The target was a DUF7083 domain-containing protein from Meloidogyne.

Target sequence: MDAKVLEKLLKAQQEHFEKMLVRLLKPSEMNDTELYSKLVAMIGEFSFDLTSGMTFESWLGRHRSYFEEEGKTLPESSKVRLLLSKLGPEEYAQIERKMLPTKLSEMKFDELCNELVRV

Starting minibinder: SPREEQIRELKAHIRILLALARGFKDVGDERLFRKVVKSFRDQAYLLRRMSGGKDKDIEKFEREVEEIINSN

Modelled complex:
């Protein structure tokens, strides 16, 4: 089975899982760990794609409500960890180098977003 | 019960992720393999929370993903 078929199946699995979570769990009824896991499943990975012209600002515009509405009860450190988990390895390394000596995990969510938009 | 049905549904999703992990490992797509393993860990954690850690399949799934991670 080639990688393109596998990737299509992965996208379908993620969509089906997200629909299951929306149906079964409401944010006001979930603990932080369940909410975090739901949001990890619902938010797509970001990477720069020169072919498509995707920017972090564009990606954030599609996903910000997950952080600010469904994830509003998450601690700041959890929102930051969630955002960082969605960066591709190259994107992570790029912002990490830019912000030294500041550790990314210690930044506020809005600050991290602003710096990623400027990359 | 509704909770038991939710757990069964979540297990079905986890089994699909394990199959995808094997597929990406076999084709050598490291980036998507890492993405699938991360999704597995998040969904297995949710299963642990929903089942109170009592579901016998949790340990089986975790052993299976480790076998996949360590395969060549």
């Amino acid at each position: 089975m080639d990688a393109k078929v596998l990737e299509k199946l992965l996208k379908a699995q993620q969509e089906h899982f997200e629909k299951m979570l929306v149906r079964l769990l409401k944010p006001s009824e979930m603990n932080d760990t369940e909410l975090y896991s739901k949001l990890v499943a619902m938010i797509g990975e970001f990477s720069f794609d020169l072919t498509s012209g995707m920017t972090f600002e564009s990606w954030l515009g599609r996903h910000r409500s997950y952080f600010e509405e469904e994830g509003k009860t998450l601690p700041e450190s959890s929102k930051v960890r969630l955002l960082l988990s969605k960066l591709g390895p190259e994107e992570y390394a790029q912002i990490e180098r830019k912000m030294l000596p500041t550790k990314l995990s210690e930044m506020k969510f809005d600050e991290l977003c602003n710096e990623l938009v400027r990359v | 019960s509704p909770r038991e049905e939710q757990i069964r549904e979540l297990k079905a999703h986890i089994r699909i992720l394990l199959a995808l992990a094997r597929g990406f490992k076999d084709v050598g797509d490291e980036r998507l393999f890492r993405k699938v393993v991360k999704s597995f860990r998040d969904q297995a954690y949710l299963l642990r929370r929903m089942s109170g850690g009592k579901d016998k399949d949790i340990e089986k799934f975790e052993r299976e993903v480790e076998e996949i991670i360590n395969s060549n």

Every structure and every effect on binding here came from a computer model's assessment of the interface, and none was measured.

## Step 1: R31L+Q43N

Given R31L+Q43N, both in helix 2, the binder was predicted to bind worse than the starting design, which stayed as the baseline. One replacement removed a positive charge and the other shortened an amide side chain. Neither design could be placed reliably on the target, so contacts offered no explanation.

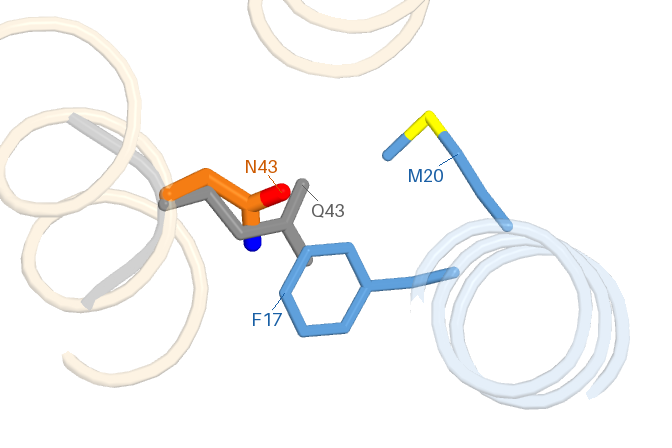
Q43N near target F17 and M20 (blue), with the old side chain gray, the new one orange and the old binder laid onto the new pose. Each close-up shows one of several predicted models, with close polar atoms joined by dashes; the text goes by what most predictions agree on, which may be fewer bonds.

## Step 2: S39Y

The computed call on S39Y was unfavorable. A small hydroxyl side chain in helix 2 became a bulky aromatic one, and the binding mode remained unresolved.

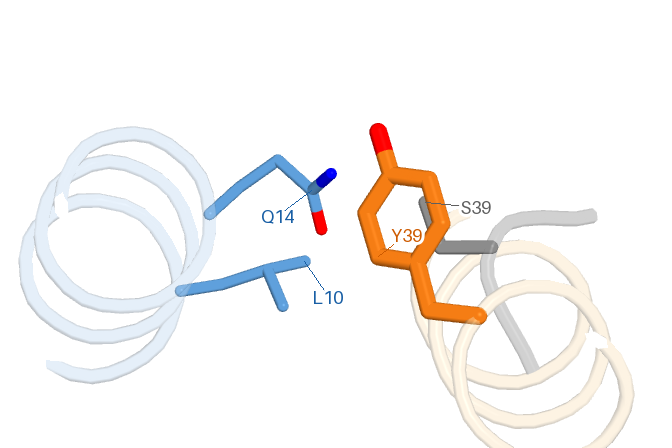
S39Y with target L10 and Q14.

## Step 3: Q43L

Built into the baseline, Q43L loosened predicted binding. Leucine lacks glutamine's hydrogen-bonding amide, which may have mattered at this helix 2 position, but there was no dependable pose to check that against.

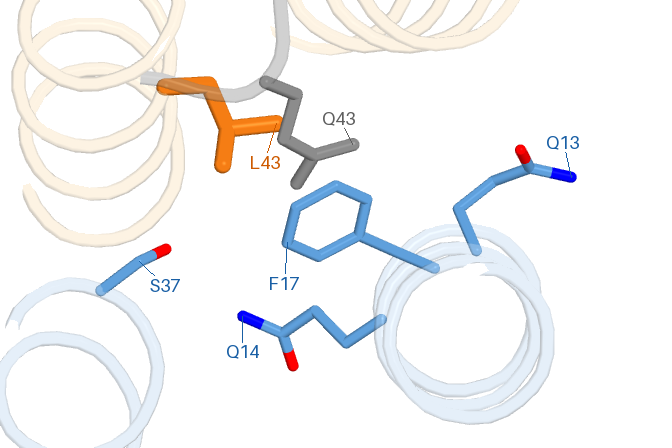
Q43L with target Q13, Q14, F17 and S37.

## Step 4: V27A+K38T

Variant V27A+K38T had lower modelled affinity than the baseline. It trimmed a hydrophobic side chain in helix 1 and removed a positive charge from helix 2. The placement was still uncertain, and the two effects could not be separated.

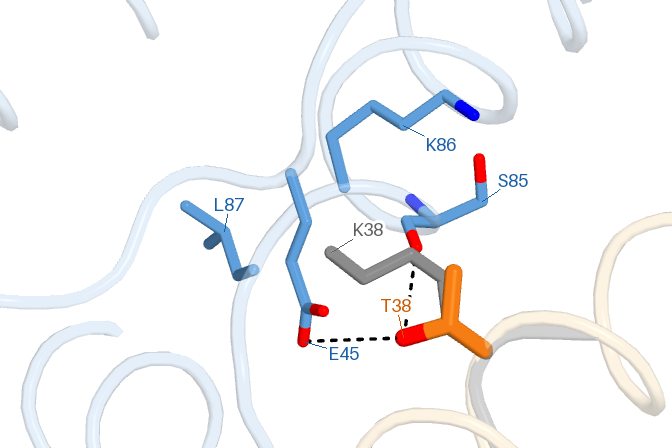
K38T with target E45, S85, K86 and L87, old binder overlaid on the new pose.

## Step 5: E9L

Relative to the baseline, E9L made the predicted interaction weaker. Trading an acid for a hydrophobic side chain in helix 1 produced no trustworthy interface to interpret.

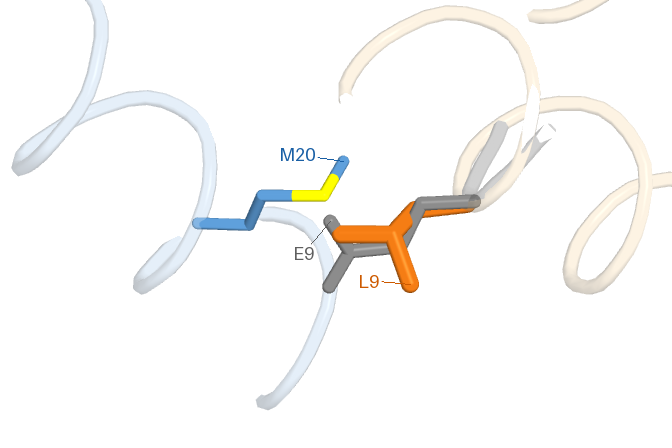
E9L with target M20, old binder overlaid on the new pose.

## Step 6: F24R+R49T

For F24R+R49T, binding was expected to deteriorate. An aromatic ring in helix 1 gave way to a charged side chain, while helix 2 lost an arginine. The pose stayed doubtful, and either replacement could have been responsible.

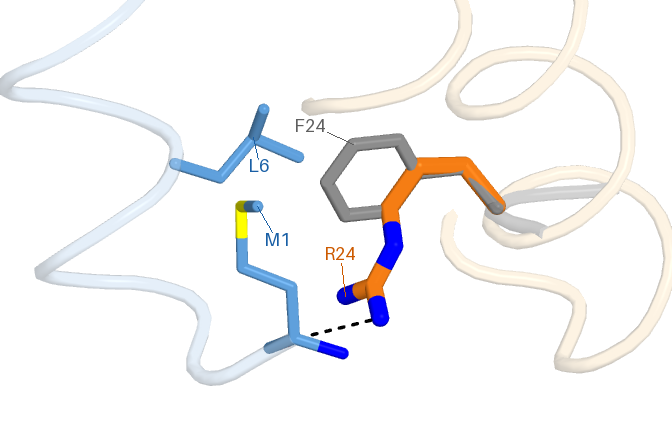
F24R with target M1 and L6, old binder overlaid on the new pose.

## Step 7: L10F

With L10F, the binder was predicted to bind about as well as before. The larger hydrophobic side chain in helix 1 did not settle the pose and was not carried forward.

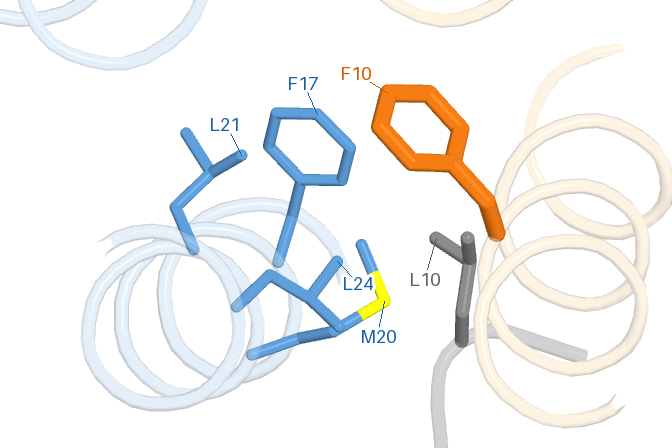
L10F with target F17, M20, L21 and L24.

## Step 8: E9K

E9K drew an unfavorable prediction for binding. Reversing this helix 1 charge, like removing it, fared worse than keeping glutamate, though the geometry was too uncertain to say why.

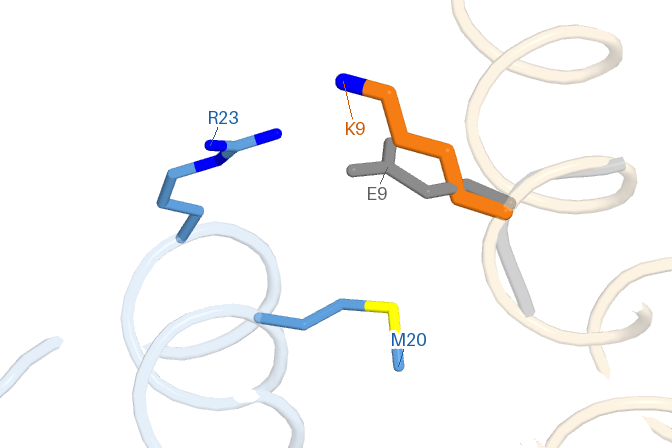
E9K with target M20 and R23, old binder overlaid on the new pose.

## Step 9: H13Y

Introducing H13Y loosened modelled binding. Tyrosine put a larger ring on helix 1, again without reliable contacts to explain the result. The starting design remained the baseline.

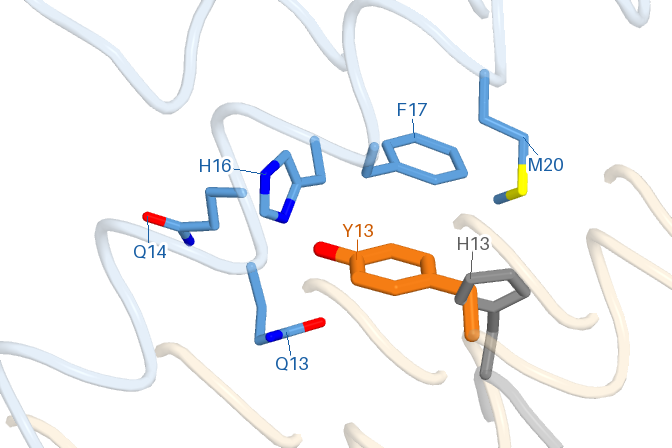
H13Y with target Q13, Q14, H16, F17 and M20.

## Step 10: D42R

Variant D42R had higher predicted affinity and became the baseline. The binder now took a well-defined pose, in which its R42 on helix 2 lay against target F17, T33 and S37 and formed salt bridges with target E18 and E34. A long, positive side chain plausibly suited those two acids, which would repel an aspartate.

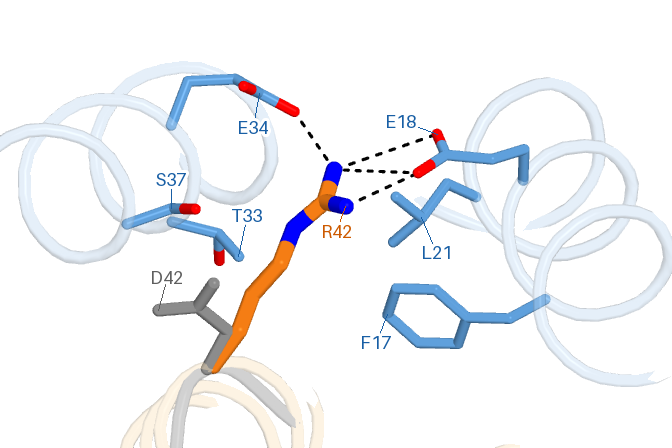
D42R with target F17, E18, T33, E34 and S37, old binder overlaid on the new pose.

## Step 11: S39R+R42D

Compared with that baseline, S39R+R42D made the computed interaction stronger, and both replacements were kept. In helix 2, binder S39 had only grazed target Q14, whereas R39 rested against target L10 and Q14 and hydrogen-bonded to the backbone of that leucine. The pose shifted, and the restored binder D42 met target V40 and formed a salt bridge with target K86, despite the like charge of target E45 nearby.

Binder Q6, E9 and K38 gained contacts with target L25, L24 and E45, respectively. The losses included a salt bridge from binder R3 to target E29 and the packing of binder L10 against target M20.

Because R42D was a reversion, this design differed from the start by S39R alone. Arginine's reach and hydrogen bonding probably anchored the new pose in a way that serine and tyrosine could not.

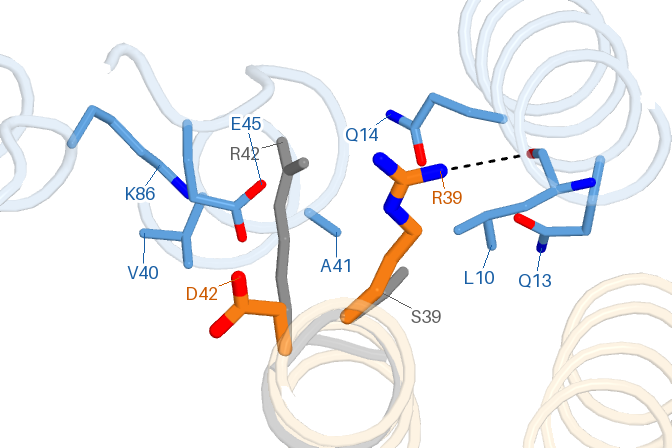
S39R+R42D with target L10, Q14, V40, E45 and K86, old binder overlaid on the new pose.

## Step 12: R49N

For R49N, predicted binding improved, giving a new baseline. Asparagine kept this helix 2 position against target T33 and S37 and added a hydrogen bond to the serine, while binder L46 lost contact with target A41 in this model. A short amide seemed a better match for that small hydroxyl than a long, flexible arginine.

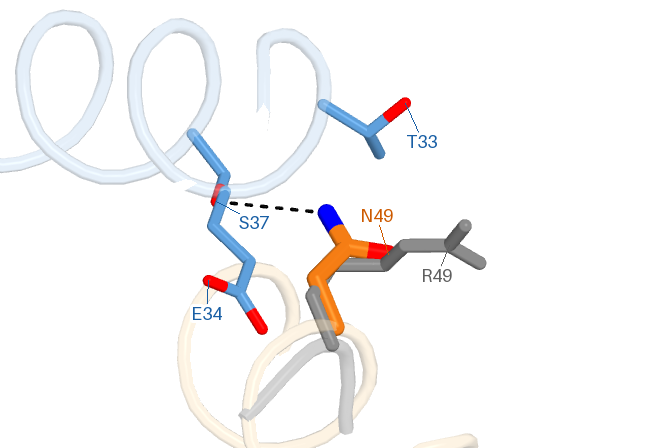
R49N with target T33, E34 and S37.

## Step 13: K38R

Given K38R, the binder was expected to bind better, and the replacement was carried forward. Like lysine, arginine at this helix 2 position lay against target E45 and formed a salt bridge with it. It also hydrogen-bonded to the backbone of target S85, and binder M50 picked up contact with target E34. The broad guanidinium group can serve two partners, which apparently outweighed its proximity to the positive target K86.

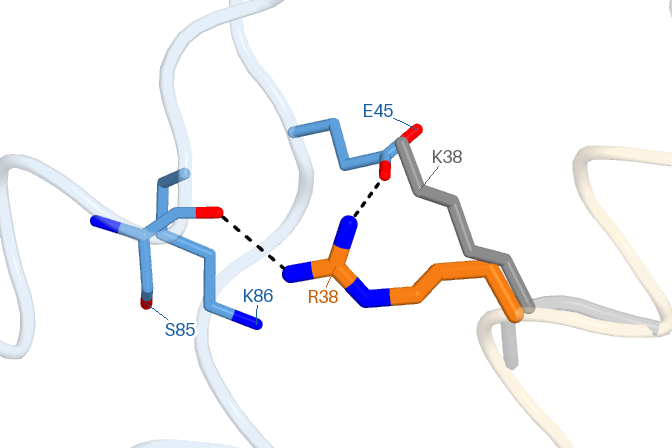
K38R with target E45, S85 and K86.

## Step 14: D42Y

The computed verdict on D42Y was strongly unfavorable. Binder D42 had touched target V40 and paired with target K86, but with tyrosine the binder could no longer be placed with confidence. Lost charge, added bulk or both may have undone the arrangement.

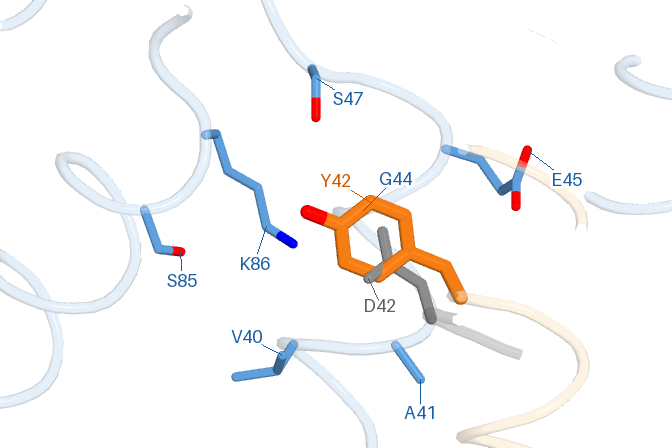
D42Y with target V40, A41, E45, S85 and K86.

## Step 15: E5Q

Engineered into the baseline, E5Q roughly preserved predicted binding and was not kept. Both side chains only brushed target R23 and L24, suggesting that this helix 1 charge contributed little.

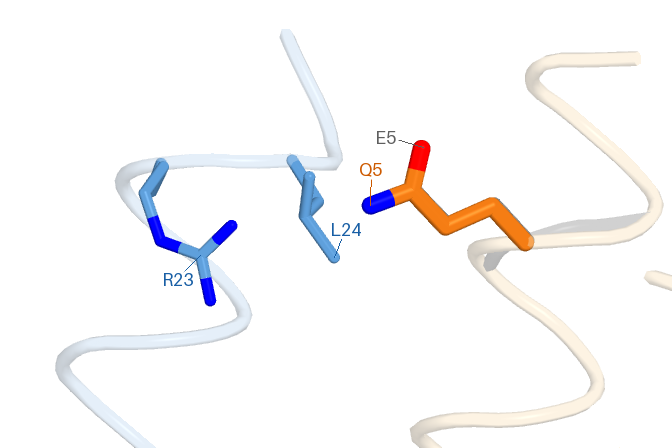
E5Q with target R23 and L24.

## Step 16: D42L

Variant D42L had far lower modelled affinity than the baseline. The salt bridge to target K86 disappeared and the pose shifted, leaving the leucine against target T33, Y36 and S37. Binder R3 switched its salt bridge from target E34 to E29 and approached the like-charged target K26. Binder E9 left target L24 to pair with target R23, and binder Q6 lost target L25.

Together with D42Y, this suggested that the baseline pose depended on the aspartate's charge. D42R had helped only in a different pose, before binder R39 was present.

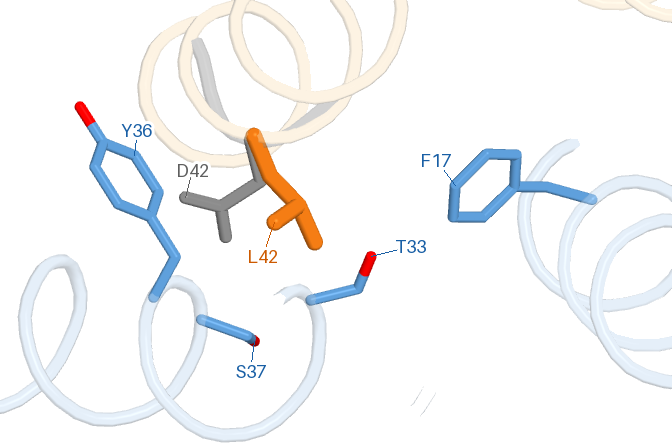
D42L with target F17, T33, Y36 and S37, old binder overlaid on the new pose.

## Step 17: I16L+Y45I

Relative to the baseline, I16L+Y45I weakened the predicted interaction and was dropped. Binder L16 in helix 1 still met target Q13, but I45 in helix 2 scarcely reached target S37, where tyrosine had packed. Hydrogen bonds from binder R39 to target Q14 and from binder Q43 to target Q13 were lost. Gains such as a hydrogen bond from binder H13 to target Q13 apparently did not compensate. Neither replacement was tested alone.

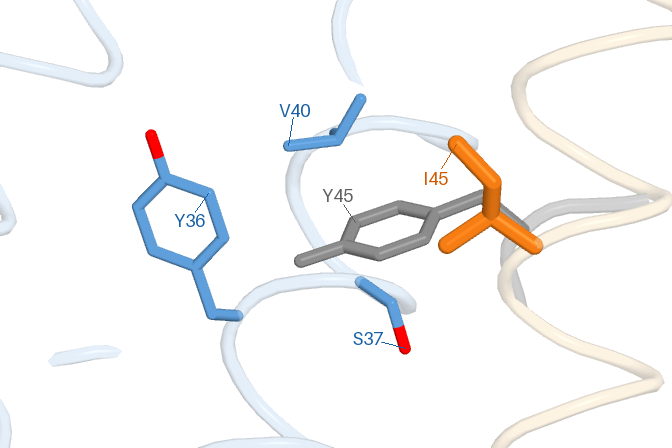
Y45I with target Y36, S37 and V40.

## What the predictions favored

The best design was the step 13 variant, K38R+S39R+R49N relative to the start. It had far better predicted binding than the starting design and a confidently modelled interface.

Final sequence: SPREEQIRELKAHIRILLALARGFKDVGDERLFRKVVRRFRDQAYLLRNMSGGKDKDIEKFEREVEEIINSN

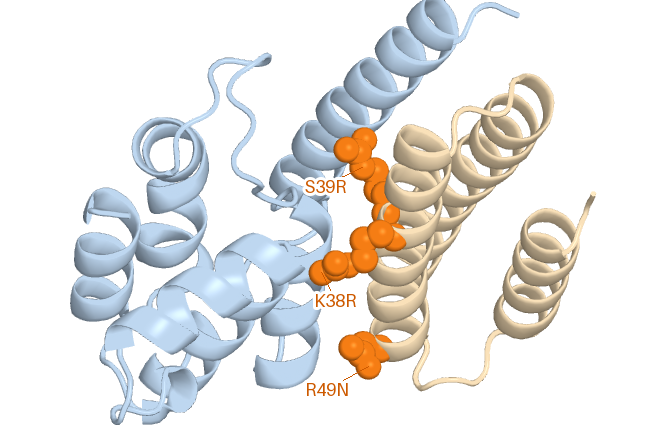
The final complex, with the target pale blue, the binder pale orange and side chains that differ from the start as orange spheres.

Binder helix 1 supplied much of the hydrophobic contact. Its L20, F24 and V27 covered the target's L6, L9 and L10 patch, while its L10 and H13 met target F17. From helix 2, binder L46 and M50 both packed against target L25. These roles rested mainly on the modelled structure, since few were tested individually.

The clearest preferences were polar and lay along binder helix 2. The predictions favored arginine at 39 to reach target Q14 and the backbone of target L10, and, alongside it, aspartate at 42 to pair with target K86. They also favored arginine at 38 for target E45 and the backbone of target S85, and asparagine at 49 for target S37.

Above all, the predictions argued against leucine or tyrosine at binder position 42 in this pose. On weaker evidence from unresolved poses, they also disfavored tyrosine at binder 13 or 39, leucine or lysine at 9, and leucine at 43, where the final design's glutamine hydrogen-bonded to target Q13.